The target is a YlbF family regulator from Latilactobacillus fuchuensis, or possibly one domain of it.

Target sequence: MTEEKMLALEPAIVAELDRLTTLIQANQTVQRFQAIEQTVKQHPEIAQLQTDIEAAQKEAVQAVHYNKPNAARVDNQVADQLNQQLADNPLVQEYRAALYEANATLEYMTTYLQSQIDGLDE

The binder is a nanobody, numbered sequentially along its chain rather than by an antibody scheme.

Starting sequence: QVQLQESGGGLVQAGGSLRLSCTASGRTSSIEAMGWFRQAPGKDREFVAAINWRDGSTDNAGSVKGRFTISRDNAKNTVYLQMNSLKPEDTAVYYCAAGGFPNLRSTLMVDYWGQGTQVTVSS

In silico complex, binder last:
């Protein structure tokens, strides 16, 4: 069987292969995110940053309630600095990118599969 | 610096409705998405719904899809969560969230948190 005979495959078969390839890569994208998510969960410095950010934001709210606007400003500045440290963390950057890709891929797969189900019910 | 202020929580009977509001103040130009998370006692904080600040597209968790609707008023820097057909399992503290990333599916996407508002759904 020559490569030229394989290249002469009917276009409908080629289209099905392209769709299968897309679904397989979408699963790999989800698997990549799951692996990154597990790695993030094992990094205590990321969890500590999140805890410190929330604590600083809570302190800012309390400072406003007690009419201490200078303390509130300082607490908000601390929270902003910690958010920047989180955003600059390479693993967090990878996590955020991977989550975005996984969500987009899952939305595509769900829509595609629903359209195939609707077509079968005709 | 962004501050988030929630309102609208409370006690409601199962099957009832509530509307939560969250207003952002401060340097809001950095916000790309706003939305809601919730945390029931003893559980992790979980995503509820978000709205993309630029194009208005919405994202809802599967557990609330069809029952909760997120919307926005850009002139007031405010997002709303309309909660219909409430169930006892919707009982939680609801947190307004905002971030500089176009979606808020994870707490790692959140830059700013509100103080939380309690929603209690009785049977």
């Amino acid at each position: 069987m020559t490569e030229e005979k394989m290249l002469a495959l009917e276009p409908a078969i080629v289209a099905e292969l392209d769709r299968l390839t897309t679904l397989i890569q979408a699963n790999q994208t989800v698997q990549r995110f799951q692996a990154i998510e597990q790695t993030v969960k094992q990094h205590p410095e990321i969890a500590q940053l999140q805890t410190d950010i929330e604590a600083a934001q809570k302190e800012a709210v309390q400072a406003v309630h007690y009419n201490k606007p200078n303390a509130a400003r300082v607490d908000n500045q601390v929270a902003d600095q910690l958010n920047q440290q989180l955003a600059d963390n390479p693993l967090v950057q990878e996590y955020r990118a991977a989550l975005y890709e996984a969500n987009a891929t899952l939305e595509y797969m769900t829509t595609y599969l629903q359209s195939q189900i609707d077509g079968l019910d005709e | 610096q962004v501050q988030l202020q929630e309102s609208g929580g409370g006690l409601v009977q199962a099957g009832g409705s509530l509307r939560l509001s969250c207003t952002a103040s401060g340097r809001t130009s950095s916000i790309e998405a706003m939305g809601w998370f919730r945390q029931a006692p003893g559980k992790d904080r979980e995503f509820v719904a978000a709205i993309n600040w630029r194009d208005g597209s919405t994202d809802n968790a599967g557990s609330v899809k069809g029952r909760f609707t997120i919307s926005r008023d850009n002139a007031k820097n405010t997002v709303y969560l309309q909660m219909n057909s409430l169930k006892p399992e919707d009982t939680a503290v609801y947190y307004c969230a905002a971030g500089g990333f176009p979606n808020l599916r994870s707490t790692l996407m959140v830059d700013y948190w509100g103080q939380g508002t309690q929603v209690t759904v009785s049977s």

The site is helical and includes the target's Q50, E54, Q57, L86, Y95, R96 and L99. The nanobody meets it mainly through its CDR3 loop, helped by the framework. All structures and binding outcomes here come from computation, and none has been measured. Each step makes a substitution in the incumbent, the best binder so far.

The binder's S106, in CDR3, rests against the target's Y95 and hydrogen-bonds to it. What does S106W do?

Result: It is predicted to weaken binding, and no reliable pose emerges. Tryptophan may be too bulky here, and it lacks serine's hydroxyl.

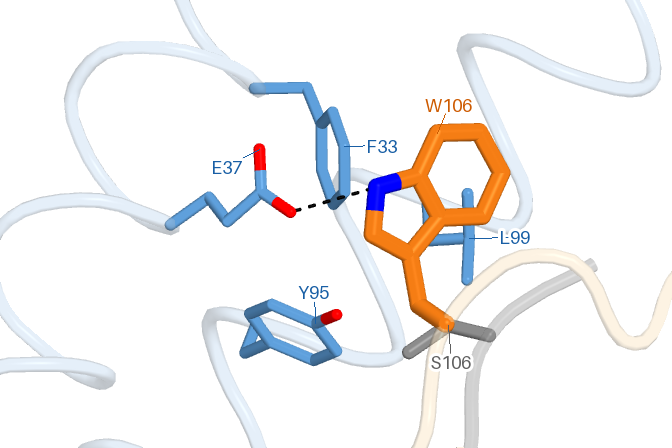
S106W near target Y95 and L99, with the old side chain gray, the new one orange and target residues blue. Here and below, any dashes link polar atoms that lie close in one sampled model; a bond that most other predictions lack is treated as absent in the text.

Can the aliphatic side chain of S106L stand in for serine against target Y95?

Result: The variant is far inferior by the score and cannot be placed with confidence. The lost hydrogen bond and added bulk are again plausible causes.

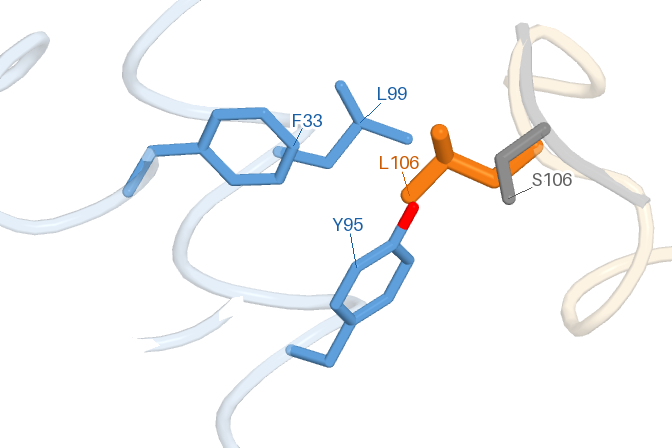
S106L laid onto the earlier design's pose, near target F33, Y95 and L99.

Further along CDR3, Y112 only grazes the target's Q57 and D80. What comes of enlarging its ring with Y112W?

Result: The substitution is predicted to be tolerated, without gain, so the incumbent stays. Tryptophan merely brushes Q57, suggesting that its extra surface goes unused.

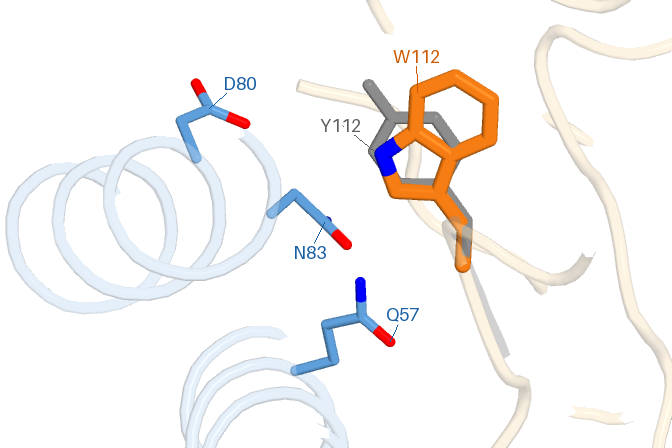
Y112W beside target Q57, D80 and N83.

M109 in CDR3 lies against the target's R96 and L99. How does M109Y fare?

Result: This variant is expected to be a much weaker binder, and its pose is uncertain. A broad, rigid ring may not fit where methionine does.

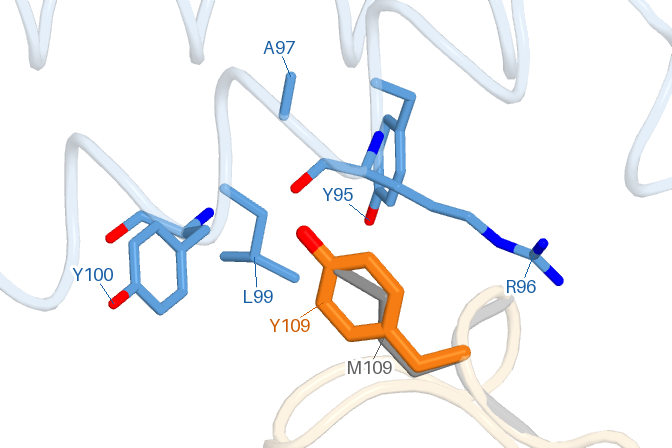
M109Y laid onto the earlier design's pose, near target R96, L99 and Y100.

The binder's N103, also in CDR3, skims the target's L99, Y100 and its own N103. What follows from N103F?

Result: It is predicted to strengthen binding, and the variant becomes the incumbent. Phenylalanine settles against those same residues, probably covering a largely hydrophobic patch that asparagine leaves exposed.

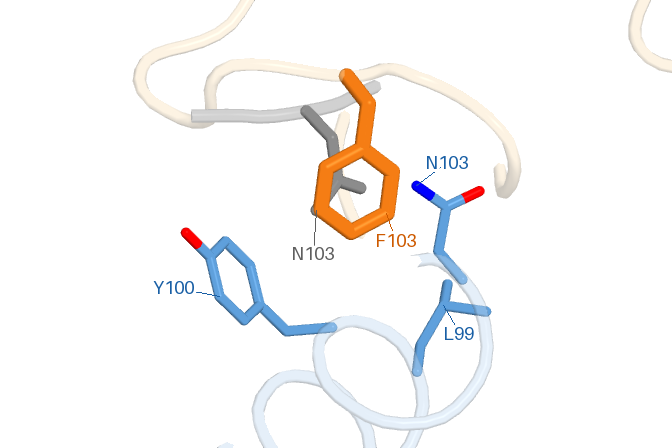
Binder N103F beside target L99, Y100 and N103.

With F103 in place, binder S106 still hydrogen-bonds to target Y95. What does S106L do in this background?

Result: It is predicted to be severely damaging, with no dependable pose. The new phenylalanine apparently cannot make up for losing serine.

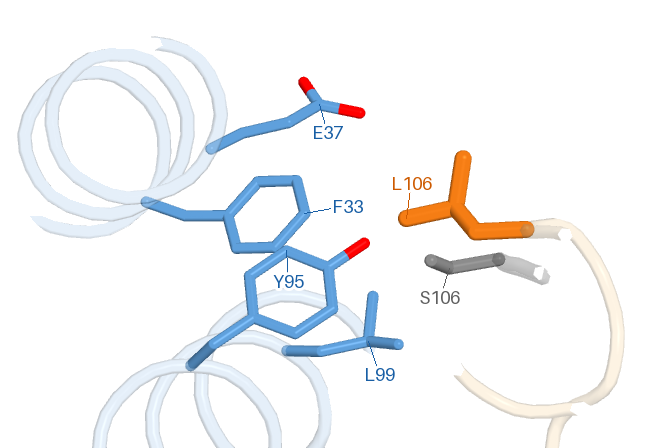
S106L near target F33, E37, Y95 and L99.

L108 in CDR3 sits among the target's I46, Q50, L86 and Y95, and makes a backbone hydrogen bond with target R96. What happens when L108A shortens it?

Result: Binding is predicted to weaken greatly, and the complex is no longer modelled with confidence. Alanine probably leaves this mostly nonpolar pocket underfilled.

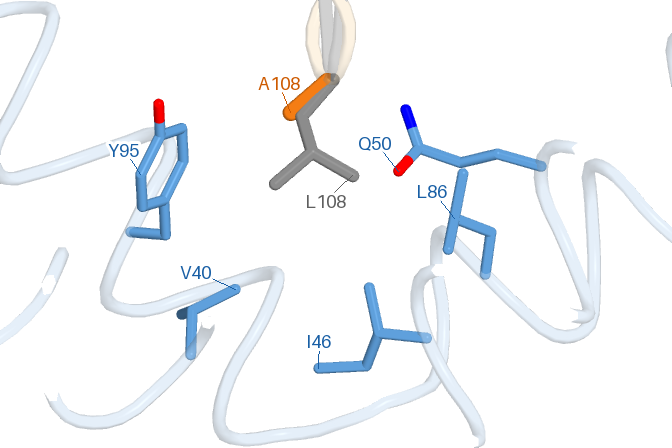
L108A laid onto the earlier design's pose, among target I46, Q50, L86 and Y95.

What if L108Y puts an aromatic ring into leucine's pocket instead?

Result: By the score it is far inferior, again without a trustworthy pose. The pocket seems to select for shape as well as hydrophobic surface.

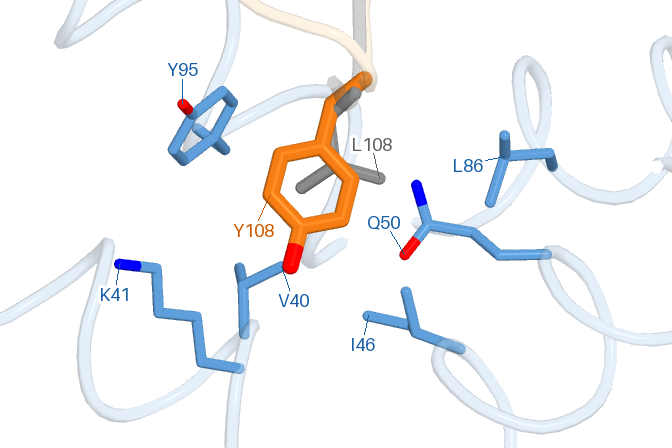
L108Y among target V40, I46, Q50, L86 and Y95.

How does M109I, which branches the side chain lying on target R96 and L99, compare with the incumbent?

Result: Predicted binding is about the same, and methionine stays. Isoleucine keeps those contacts, while binder F101 gains target Y100 and binder L108 loses target I46. An aliphatic residue of similar size appears sufficient.

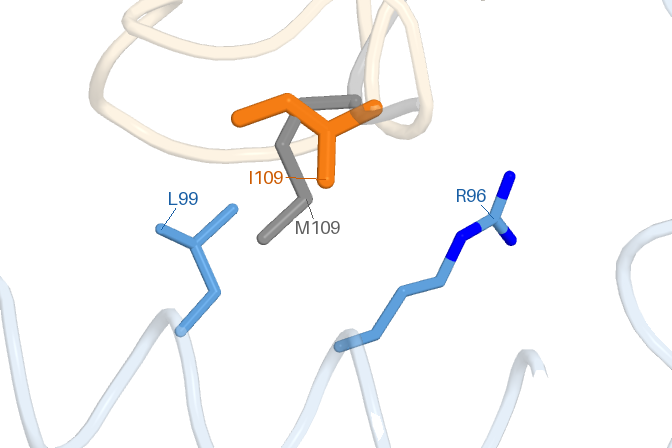
M109I against target R96 and L99.

F101 in CDR3 leans on the target's R96. What is the effect of F101R?

Result: It is predicted to be advantageous and joins N103F in the incumbent. Arginine also leans on R96, bringing positive charges close together. That would ordinarily be unfavorable, so the contacts do not explain the gain.

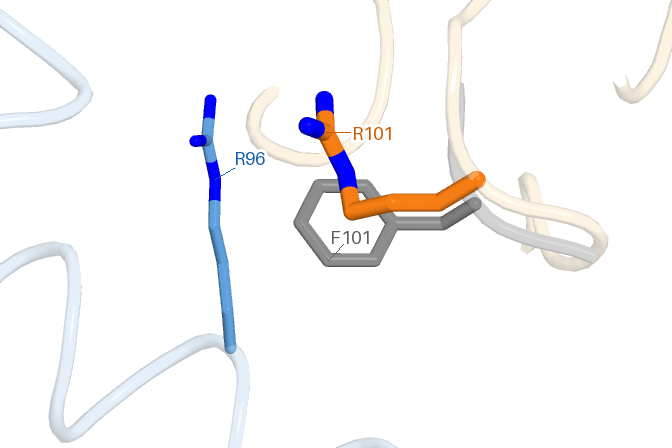
F101R beside target R96.

Binder R101 now lies against the like-charged target R96. What does removing its charge with R101L do?

Result: The variant is expected to be a weaker binder. Leucine still touches R96, so nonpolar contact alone seems unable to reproduce arginine's contribution.

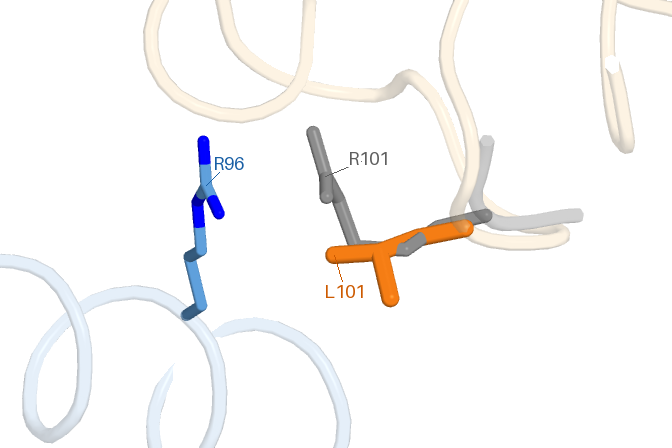
R101L beside target R96.

In this incumbent, binder L108 contacts target Q50, L86 and Y95. How does L108Y fare now?

Result: It is predicted to weaken binding. Tyrosine keeps Q50, Y95 and the backbone bond to target R96, and reaches target V40 and I46, but loses L86. The longer side chain probably fits the pocket less well despite its reach.

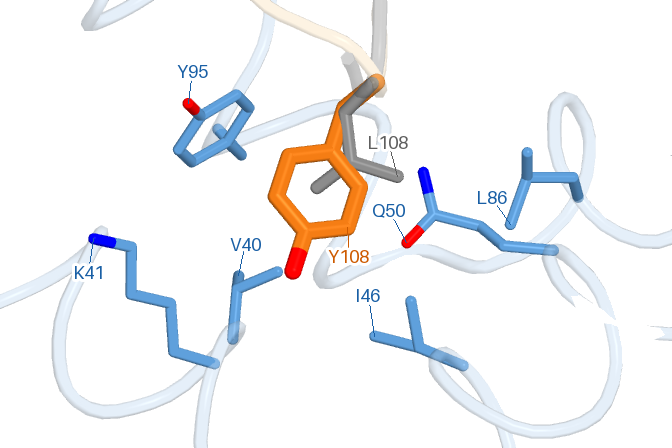
L108Y surrounded by target V40, K41, I46, Q50, L86 and Y95.

R105 in CDR3 makes no lasting contact with the target. What happens when R105G removes its side chain?

Result: The variant is superior by the score and becomes the incumbent. Glycine makes no lasting contact either, but binder L104 now lies on target L99, Y100 and N103, while binder F103 leaves L99 and N103. Glycine's flexibility may let the loop rearrange and present leucine to this patch.

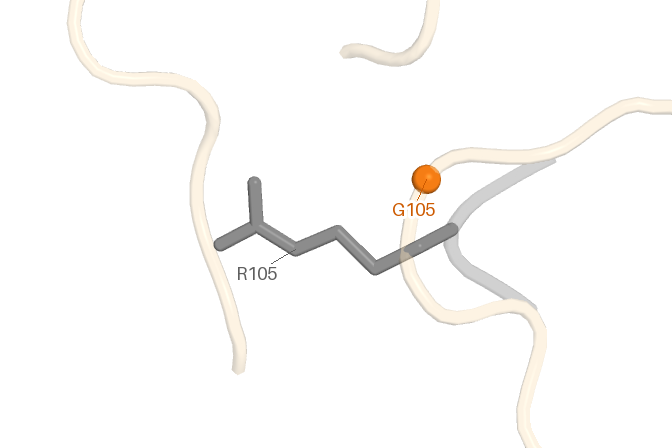
R105G, with no target residue close enough to be drawn.

Beside that glycine, binder S106 retains its hydrogen bond to target Y95. What does S106I bring?

Result: It is predicted to be damaging. Isoleucine touches target Y95 and L99, and binder R101 gains target Y100, but the hydrogen bond to Y95 disappears, as does that between binder T107 and target Q50. The added packing apparently does not repay these polar losses.

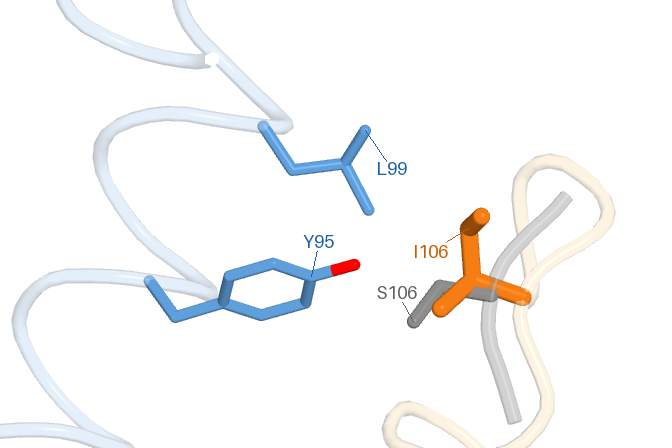
S106I against target Y95 and L99.

Binder Y112 now rests on target Q57. Does Y112R make a difference?

Result: It is about level by the score, so tyrosine stays. Arginine keeps the Q57 contact and adds a hydrogen bond to target N76, perhaps worth little in competition with water.

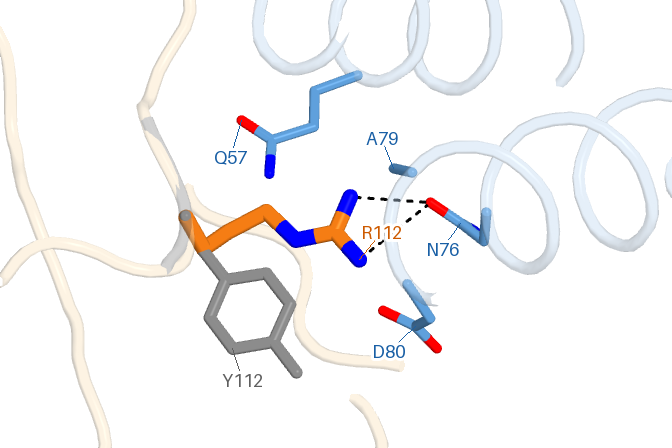
Y112R near target Q57, N76 and D80.

Binder R101 remains near target R96, though no longer packed against it. What does the reversion R101F do?

Result: Binding is predicted to weaken, and phenylalanine finds no stable contact. Arginine is favored here too, for reasons the contacts leave unclear.

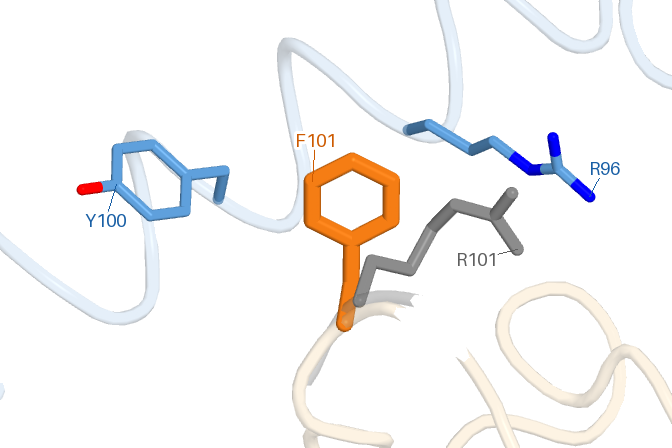
R101F near target R96 and Y100.

L104 in CDR3 covers target L99, Y100 and N103. How does the smaller side chain of L104V compare?

Result: The substitution is predicted to be tolerated but neutral, and is not kept. Valine covers the same patch, while target Y100 gains a contact with binder R101 and a backbone hydrogen bond with binder P102. Either aliphatic side chain seems adequate.

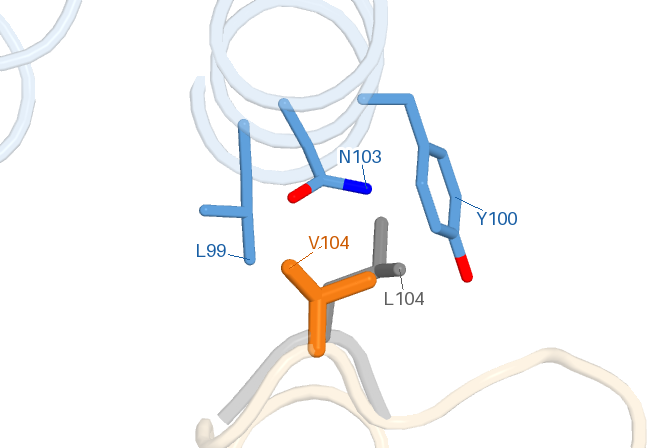
L104V against target L99, Y100 and N103.

The best design overall is F101R+N103F+R105G. It is expected to be a much stronger binder than the starting nanobody, and its interface is modelled with confidence.

Final sequence: QVQLQESGGGLVQAGGSLRLSCTASGRTSSIEAMGWFRQAPGKDREFVAAINWRDGSTDNAGSVKGRFTISRDNAKNTVYLQMNSLKPEDTAVYYCAAGGRPFLGSTLMVDYWGQGTQVTVSS

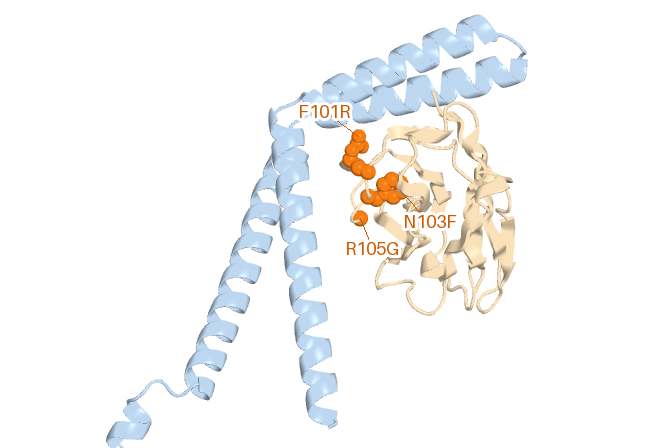
The final complex, with the target pale blue, the binder pale orange and the side chains of F101R+N103F+R105G as orange spheres.

Against this target, the predictions favor a CDR3 that combines moderately sized aliphatic side chains with well-placed hydrogen bonds. Binder position 108 suits leucine, in the pocket of target I46, Q50, L86 and Y95. Position 109 accepts methionine or isoleucine against target R96 and L99, and position 104 accepts leucine or valine on target L99, Y100 and N103. Position 106 favors serine, bonded to target Y95. The predictions also prefer phenylalanine to asparagine at binder 103, glycine to arginine at 105, and arginine to phenylalanine or leucine at 101, while 112 is permissive.

Around this core, the modelled hydrogen bonds run from binder T107 to target Q50, from D111 to target Q57 and N83, and from framework W113 to target Q57. Framework R45 forms a salt bridge with target E54, though none of these supporting positions is tested directly. The predictions argue against large hydrophobic residues at binder 106, alanine or tyrosine at 108, and tyrosine at 109.